The target is a cytoplasmic protein from Gammaproteobacteria, possibly just one domain of it, and the binder is a nanobody.

Target sequence: MLNKLLNSFTSDFTMITMTGQSVTLSQVKMMFSQNIGTRAGLKIEIDECEVITSNEEEVVLRYREKQTQNGNSHCRWSVVIISFSDGHPRWRYLHETAISA

Starting nanobody: EVQLVESGGGLVQPGGSLRLSCAASGRASNLIIMGWYRQAPGKGRELVAGILSAAPVGGYADSVKGRFTISRDNAKNTLYLQMNSLRPEDTAVYYCAFDWLSLSGILYGDFDYWGQGTLVTVSS

Co-folded model of the target and the binder:
Amino acid sequence: MLNKLLNSFTSDFTMITMTGQSVTLSQVKMMFSQNIGTRAGLKIEIDECEVITSNEEEVVLRYREKQTQNGNSHCRWSVVIISFSDGHPRWRYLHETAISA
Amino acid sequence: EVQLVESGGGLVQPGGSLRLSCAASGRASNLIIMGWYRQAPGKGRELVAGILSAAPVGGYADSVKGRFTISRDNAKNTLYLQMNSLRPEDTAVYYCAFDWLSLSGILYGDFDYWGQGTLVTVSS
């Protein structure tokens, strides 16, 4: 965690989960705290990355993510906004859509 | 797994230039955002610059804006840092790093392995 580039969030961060729930930064932080140590063996593959739009401070990306753990897998599309407004990359927004198996 | 090898450091006079390289091996196709950190003697590591691998979008620490340029050669899976107008306060060991564009990857993934870094010394 100390060495990660994208380990921080803007104060107004929000996301839409794969089940359509809107969650705030505080709810995401709670979810992370509750799941520490539960993801042993998790493998993540990302592809289909496309820049939707960008300016000097922000970029909007779309990508596909496959997660595999203990023989189970699922995929999702994600749209993310990454902010560089203070020189440091930060999550601003994440929108996830489940891909049917 | 990703392995990182930094190179290009050295001794340079104030006002001089250096170009750092970071060769990445392993699962390079999953690399979305990359960057450089530095650590001066007796200090913690600080972010120098980050870049998105898919587009020429990135950010710089205020202390290096206008002097340093981060870039990537996707064909060689190599990250560069062009450092111009070097100052004595730029003296540090420089490390490259990667991050995945995945919230789960950030929360549960591991990016803890640093290479040995490459030393940049700026002195008159």
């Amino acid at each position: 965690m100390l060495n990660k580039l994208l380990n921080s969030f803007t104060s107004d961060f929000t996301m839409i989960t794969m089940t359509g729930q809107s969650v705030t930064l505080s709810q995401v932080k709670m979810m992370f705290s509750q799941n520490i140590g539960t993801r042993a063996g998790l493998k993540i593959e990302i592809d289909e990355c496309e820049v939707i739009t960008s300016n000097e401070e922000e970029v909007v990306l779309r990508y596909r993510e496959k997660q595999t753990q203990n023989g189970n897998s699922h995929c999702r599309w994600s749209v993310v906004i990454i902010s560089f407004s203070d020189g440091h990359p930060r999550w601003r927004y994440l929108h996830e859509t489940a891909i049917s198996a | 797994e990703v392995q990182l090898v930094e190179s290009g450091g050295g001794l340079v006079q104030p006002g001089g230039s250096l170009r750092l390289s970071c060769a990445a091996s392993g699962r390079a196709s999953n690399l979305i955002i990359m960057g450089w950190y530095r650590q001066a003697p007796g200090k913690g590591r600080e972010l120098v610059a980050g870049i998105l691998s898919a587009a020429p979008v990135g950010g710089y620490a205020d202390s290096v804006k206008g002097r340093f340029t981060i870039s990537r050669d996707n064909a060689k899976n190599t990250l560069y840092l062009q450092m111009n107008s070097l100052r004595p306060e730029d003296t540090a060991v420089y490390y490259c790093a990667f991050d995945w564009l995945s919230l789960s990857g950030i929360l549960y993934g591991d990016f803890d392995y640093w290479g040995q870094g490459t030393l940049v010394t700026v002195s008159s």

Numbering runs sequentially along each chain, with no antibody scheme. The structures are computed and the outcomes are predictions, with no measured affinities behind them.

The starting design leans mostly on CDR3. Its Leu101 rests on the target's Leu61, Tyr63 and Ile82, while Leu103 sits among target Phe9, Met15, Trp91 and Leu94. Binder Leu107 and Tyr108 cover the helix bearing target Phe32. CDR1 reaches target Ile46 and Cys49, CDR2 meets target Val59 and Phe84, and framework Tyr37 and CDR3 Asp99 hydrogen bond to the target's N-terminal backbone. This is the first working design.

Once Ile33Tyr/Leu101Arg is introduced, the nanobody is predicted to bind more weakly. Ile33 in CDR1 originally touches target Leu5, and Leu101 occupies a largely nonpolar patch. The variant has no reliable pose to inspect. Burying a charge at 101 is a plausible cost, though the tyrosine could also contribute.

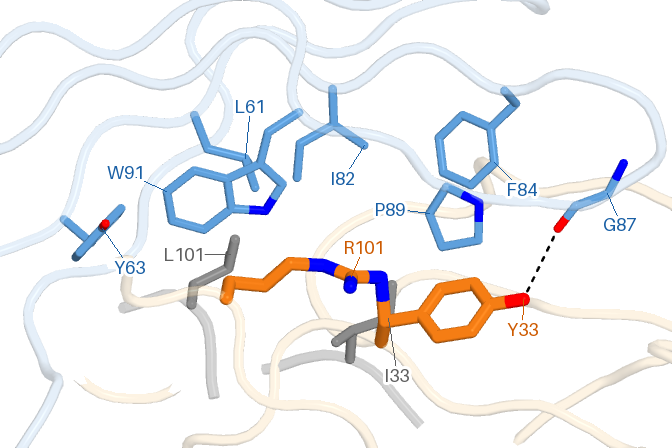
Leu101Arg and Ile33Tyr near target Tyr63, Ile82 and Pro89, with old side chains gray, new ones orange and target residues blue. Each close-up shows one of several predicted models, with close polar atoms joined by dashes; a bond that most other predictions lack is treated as absent in the text.

Leu107Glu/Tyr108Arg is likely a wash. Glu107 keeps leucine's contact with target Phe32, adding a hydrogen bond to Asn35 and a salt bridge to Arg39. Arg108 gives up tyrosine's hold on target Phe32 and Asn35 and reaches Leu42 and Ile44. The polar gains may simply offset the lost hydrophobic cover, and the working design stays.

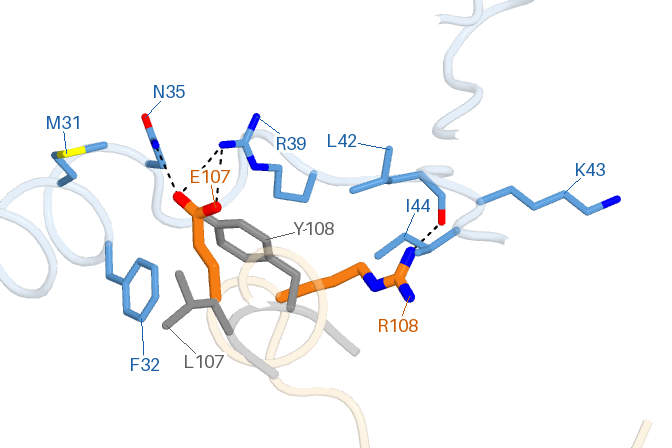
Leu107Glu and Tyr108Arg beside target Phe32, Asn35 and Arg39.

For Val57Asn/Gly58Thr/Trp100Leu/Phe111Tyr, the predicted verdict is a greatly improved binder. In CDR2, Asn57 keeps valine's contact with target Phe84 and adds a hydrogen bond to the Asn55 backbone, while position 58 remains peripheral. In CDR3, Leu100 reaches target Ile46 as well as Ile44. Tyr111 lies against target Ile44 and bonds to its backbone, where phenylalanine only grazed the N-terminus. The pose shifts, bringing binder Leu31 onto target Ile46, Cys49 and Tyr63. No single edit can take the credit, and all four enter the working design.

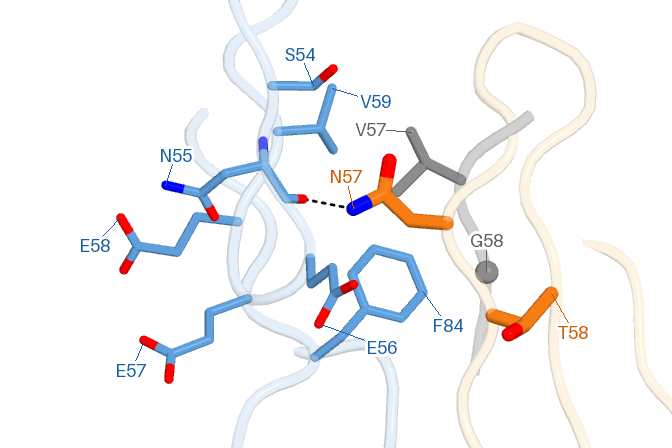
Val57Asn and Gly58Thr near target Asn55, Val59 and Phe84.

The Thr58Trp/Leu101Gln/Ser102Arg/Tyr108Leu variant is expected to bind far more weakly than the working design, and no dependable pose emerges. The edits disturb Leu101's contact with target Ile82 and Trp91, Ser102's hydrogen bond to target Glu65, and Tyr108's cover of the helix. Again a polar residue at 101 is a suspect, but only one of several.

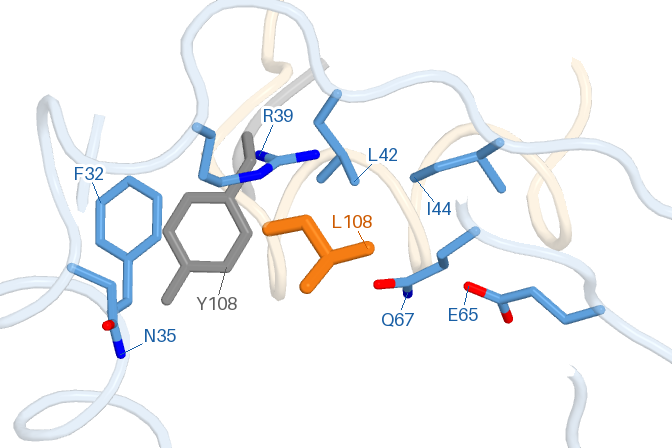
Tyr108Leu beside target Phe32, Asn35 and Arg39.

Applied to the working design, Asn57Glu/Tyr111Arg strongly disfavors predicted binding. Glu57 trades target Asn55 and Phe84 for Ser54 and Val59, bringing a negative charge near an already acidic loop. Arg111 finds no stable partner, so tyrosine's contacts with target Ile44 disappear. Either change could be costly.

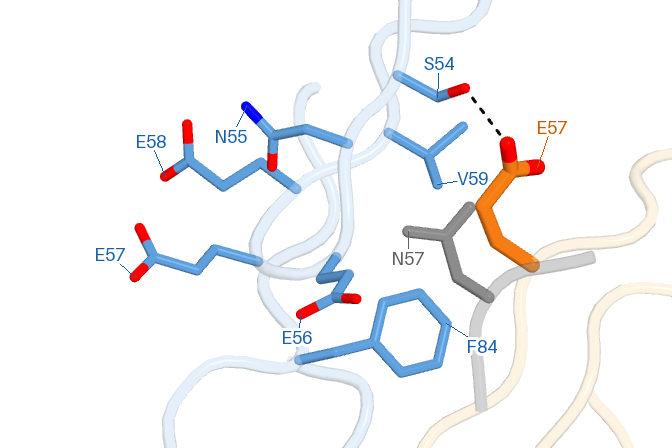
Asn57Glu by target Ser54, Glu56 and Val59.

With Gly50Ser/Ser102Pro/Ile106Leu/Leu107Val, the nanobody becomes a much weaker binder in the model. Proline cannot donate Ser102's hydrogen bond to target Glu65, and it ends up by Phe9 and Trp91 in a shifted pose. Leu106 moves from target Trp91 to Val28 and Phe32, while the shorter Val107 loses its hold. Ser50 gains target Pro89, but binder Leu31 leaves its patch.

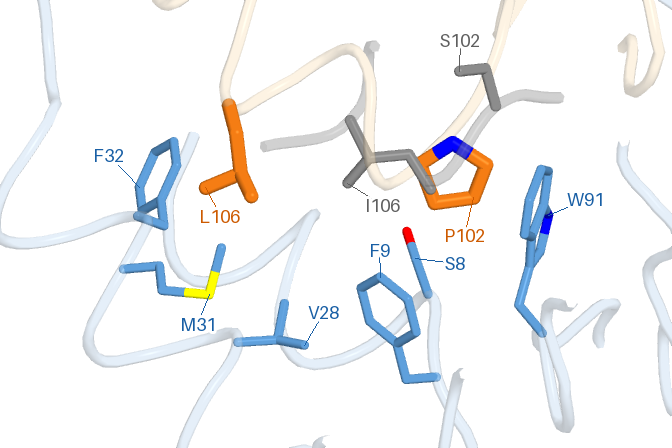
Ile106Leu and Ser102Pro near target Phe9, Phe32 and Trp91, with the old binder laid onto the new pose.

Ile33Val/Leu100Tyr/Leu103Ile/Leu107Ile is likely a setback. The edits look mild, yet each gives something up on the target: Val33 loses Pro89, Tyr100 loses Ile44, Ile103 loses Trp91, and Ile107 only brushes Phe32. Binder Leu31 also disengages. Side-chain shape seems to matter here as well as hydrophobicity.

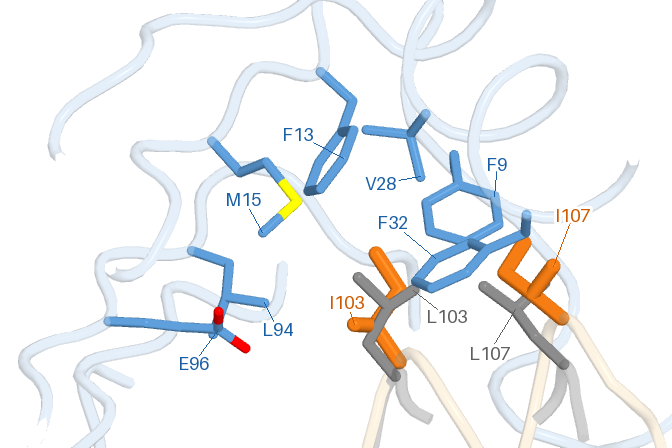
Leu103Ile and Leu107Ile near target Phe9, Met15, Phe32 and Leu94.

For Asn30Ile/Asn57Val/Leu103Val/Ile106Thr, the computed verdict is an impaired binder. Position 30 in CDR1 stays marginal, Val57 drops the bond to the target's Asn55 backbone, and the smaller Val103 exchanges target Met15 for Phe32. Thr106 adds hydrogen bonds to target Leu6 and Trp91, but these apparently do not compensate in a shifted pose that again displaces binder Leu31.

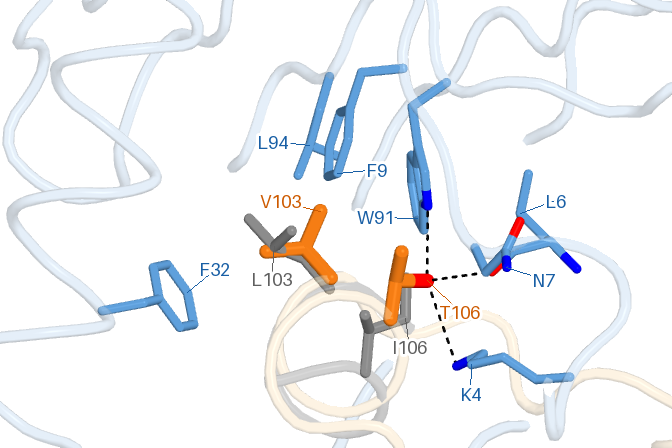
Ile106Thr and Leu103Val near target Leu6, Phe9 and Trp91.

Predicted binding of the Leu107Tyr variant is weaker than that of the working design. Tyrosine touches the same target residues as leucine, Leu2 and Phe32, so local contacts do not explain the drop. The cost may be indirect, since binder Leu31 loses target Ile46 and framework Tyr37 lets go of the target's N-terminus.

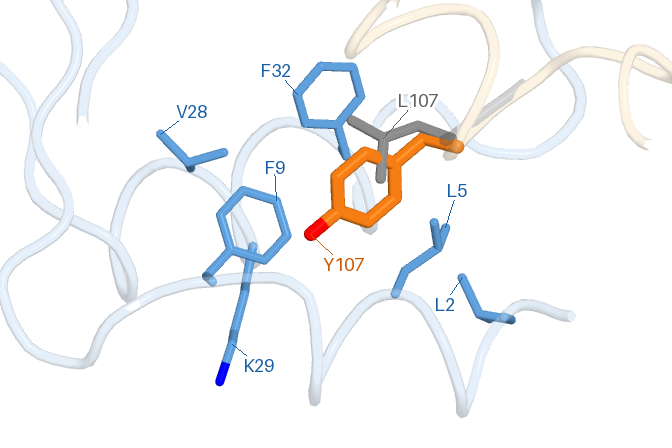
Leu107Tyr beside target Leu2 and Phe32.

Applied to the working design, Leu52Tyr/Asn57Leu/Leu103Arg/Tyr111Asn is predicted to disfavor binding heavily, leaving no trustworthy pose. Leu52 and Asn57 had both met target Phe84, and Tyr111 had covered target Ile44. Arginine in the hydrophobic pocket around 103 is an obvious chemical mismatch, though its share cannot be separated.

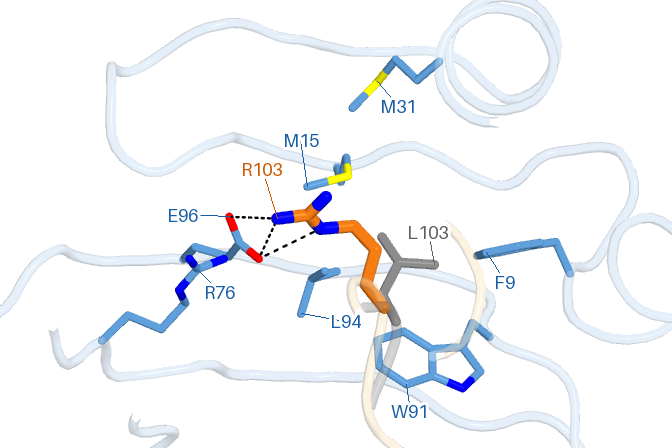
Leu103Arg among target Phe9, Met15, Trp91 and Leu94.

Once Asn57Ile/Gly109Tyr goes in, expected binding weakens. Ile57 still touches target Phe84 but cannot make asparagine's side-chain hydrogen bond. Tyr109, in CDR3, bonds to target Lys4 only through its backbone. The pose moves and binder Leu31 loses its patch, as in the earlier trial that put valine at 57.

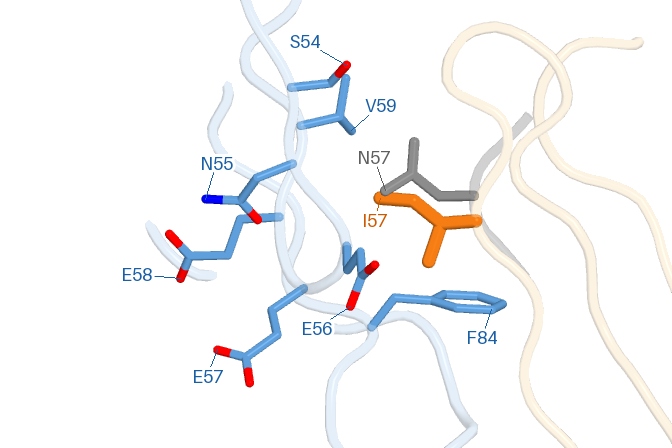
Asn57Ile near target Asn55 and Phe84.

Leu103Phe/Asp110Asn is likely an improvement. Phe103 retains leucine's target partners and extends to Val28 and Met31, while binder Leu107 gains target Met31, Asn35 and a backbone bond to Ile36. Position 110 has no persistent contact before or after. Better filling of the pocket is the natural reading, although removing a charge may help too. Both edits are carried forward.

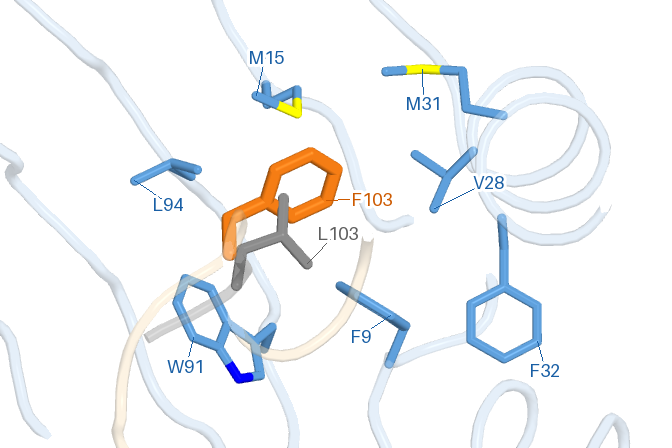
Leu103Phe among target Phe9, Met15, Val28, Met31 and Trp91.

For Ala55Gly, the modelled verdict is an improved binder. This CDR2 position loses its contact with target Val59 and merely skims Val51, while neighboring binder Pro56 gains target Ser54. Glycine may let the loop settle more comfortably, since its own contacts offer no explanation. It joins the working design.

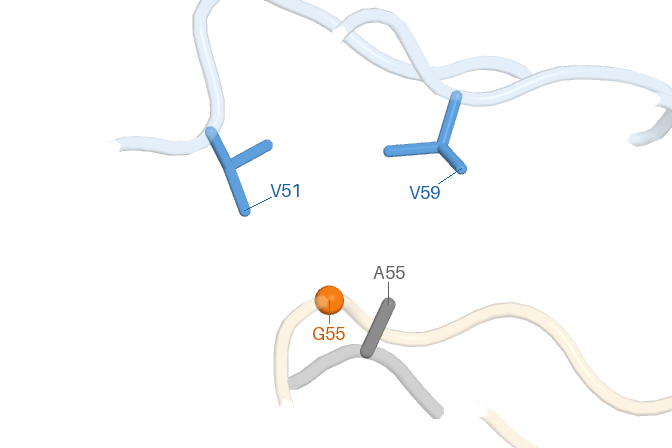
Ala55Gly near target Val51 and Val59.

The Phe103Asp/Gly105Leu/Ile106Thr/Tyr111Leu variant has far weaker predicted binding than the working design. Asp103 abandons most of the hydrophobic pocket. It forms a salt bridge with target Arg76 but sits near Glu65 and Glu96, which should repel it. Thr106 loses target Trp91, and Leu111 moves from target Ile44 to Arg39. Leu105 picks up Ile44, but binder Leu100 loses it as the pose shifts.

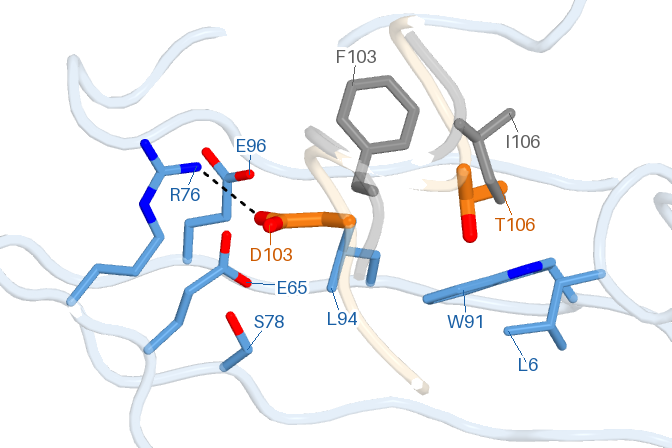
Phe103Asp and Ile106Thr near target Glu65, Arg76, Trp91 and Glu96.

Applied to the working design, Leu31Arg/Ile33Met/Leu101Tyr/Tyr111His sharply disfavors computed binding. Arg31 leaves the patch of target Ile46, Cys49 and Tyr63. Tyr101 keeps target Trp91 but loses Ile82 and the backbone bond to Tyr63, and His111 makes no lasting contact. Met33 reaches target Phe84, apparently too little to make up for these losses.

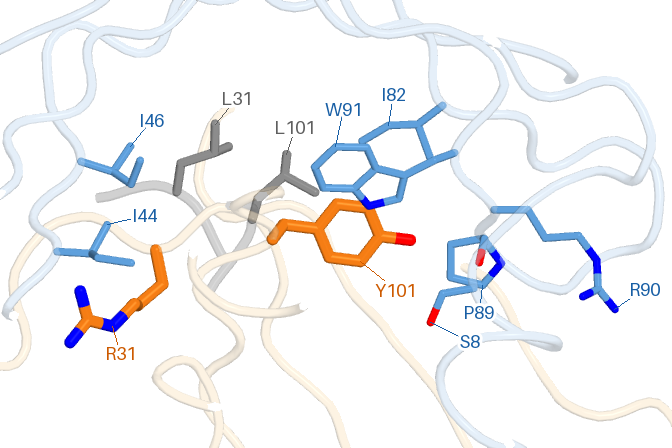
Leu101Tyr and Leu31Arg near target Ile46, Ile82 and Trp91.

With Ile33Ser/Ile51Arg/Leu107Trp/Asp112Leu, the nanobody becomes a weaker predicted binder. Ser33 nearly loses target Pro89, Arg51 in CDR2 stays marginal, and Leu112 forfeits the salt bridge to target Lys4. Trp107 keeps target Phe32 but swaps Met31 and Asn35 for Leu2, Val28 and Lys29. As with tyrosine, a larger ring at 107 brings no evident benefit.

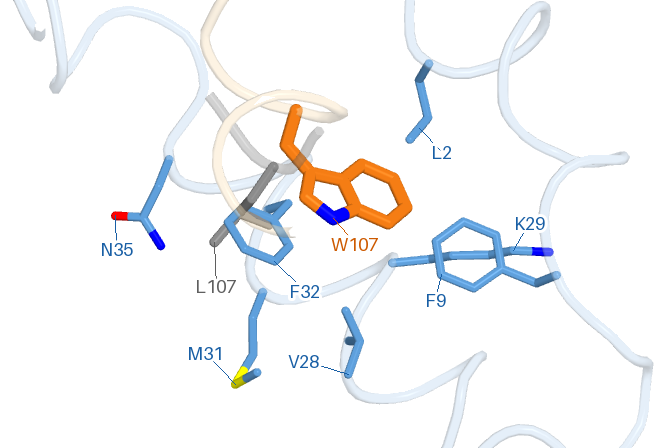
Leu107Trp beside target Val28, Lys29 and Phe32.

Asp99Asn/Gly105Ala is likely neutral. Asn99 gives up a salt bridge to target Lys4, and Ala105, like glycine, only grazes target Ile44. Binder Tyr108 gains a hydrogen bond to target Arg39. The lost bridge seems dispensable, perhaps because binder Asp112 also pairs with that lysine. The working design is unchanged.

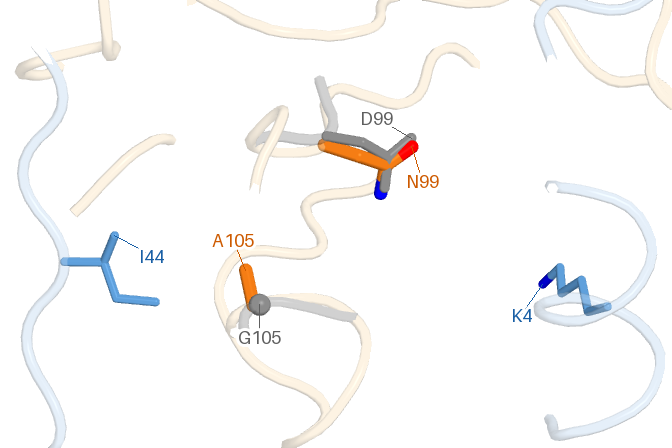
Asp99Asn and Gly105Ala with target Lys4 and Ile44.

For Ile32Asn/Asp99Asn/Ser104Ala/Gly105Ala, the predicted verdict is an improved binder. Position 32 in CDR1 has no stable contact either way, Ala104 loses serine's hydrogen bond to target Gln67, and positions 99 and 105 behave as before. Since that pair alone was neutral, the gain presumably needs Ile32Asn, Ser104Ala or both, but the contacts do not show why. All four are kept.

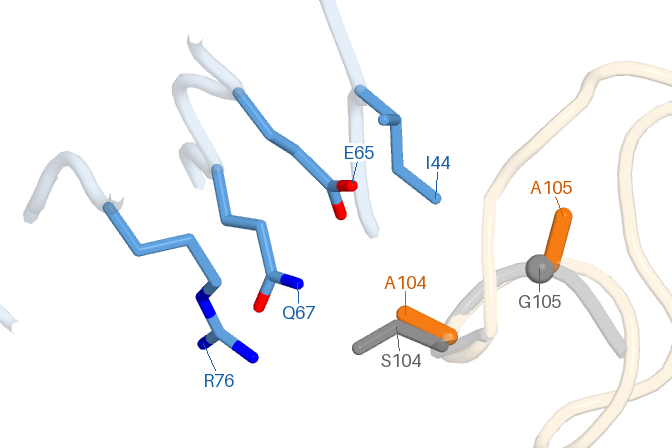
Ser104Ala and Gly105Ala near target Ile44, Glu65 and Gln67.

That makes the best design overall, predicted to bind far better than the start. It carries Ile32Asn/Ala55Gly/Val57Asn/Gly58Thr/Asp99Asn/Trp100Leu/Leu103Phe/Ser104Ala/Gly105Ala/Asp110Asn/Phe111Tyr.

Final nanobody: EVQLVESGGGLVQPGGSLRLSCAASGRASNLNIMGWYRQAPGKGRELVAGILSAGPNTGYADSVKGRFTISRDNAKNTLYLQMNSLRPEDTAVYYCAFNLLSFAAILYGNYDYWGQGTLVTVSS

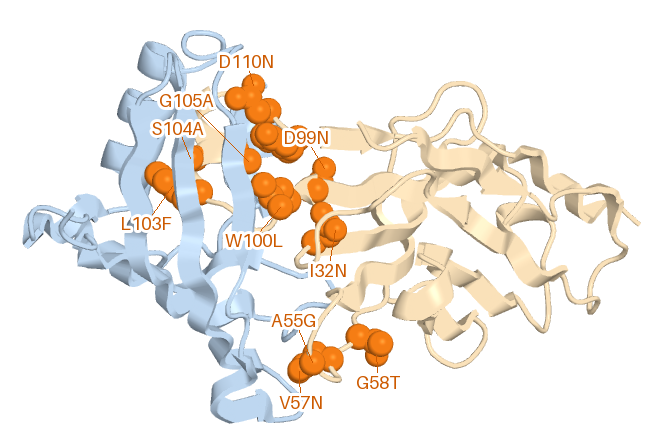
The final complex, with the target pale blue, the binder pale orange and side chains that differ from the start as orange spheres.

For this target, the predictions favor a well-fitted hydrophobic CDR3. Phenylalanine at binder position 103 fills the pocket lined by target Phe9, Met15, Val28, Met31, Trp91 and Leu94. Leu101 covers target Tyr63, Ile82 and Trp91, with Ile106 also on Trp91 and Leu107 and Tyr108 along the Phe32 helix. Binder Leu100 and Tyr111 hold target Ile44, and Leu31 takes the adjoining Ile46 patch.

Around that core, the predictions favor Asn57 bonding to the target's backbone at Asn55 and a flexible glycine at 55. They also retain binder Ser102 against target Glu65 and Asp112 against target Lys4.

The things to avoid, mostly inferred from combined edits, are charged or beta-branched residues at 103, polar or bulky replacements at 101, aromatic rings at 107, and losing Asn57 or Tyr111. Be wary of edits that pull Leu31 off its patch, and do not assume that an extra hydrogen bond or salt bridge will pay for lost hydrophobic fit.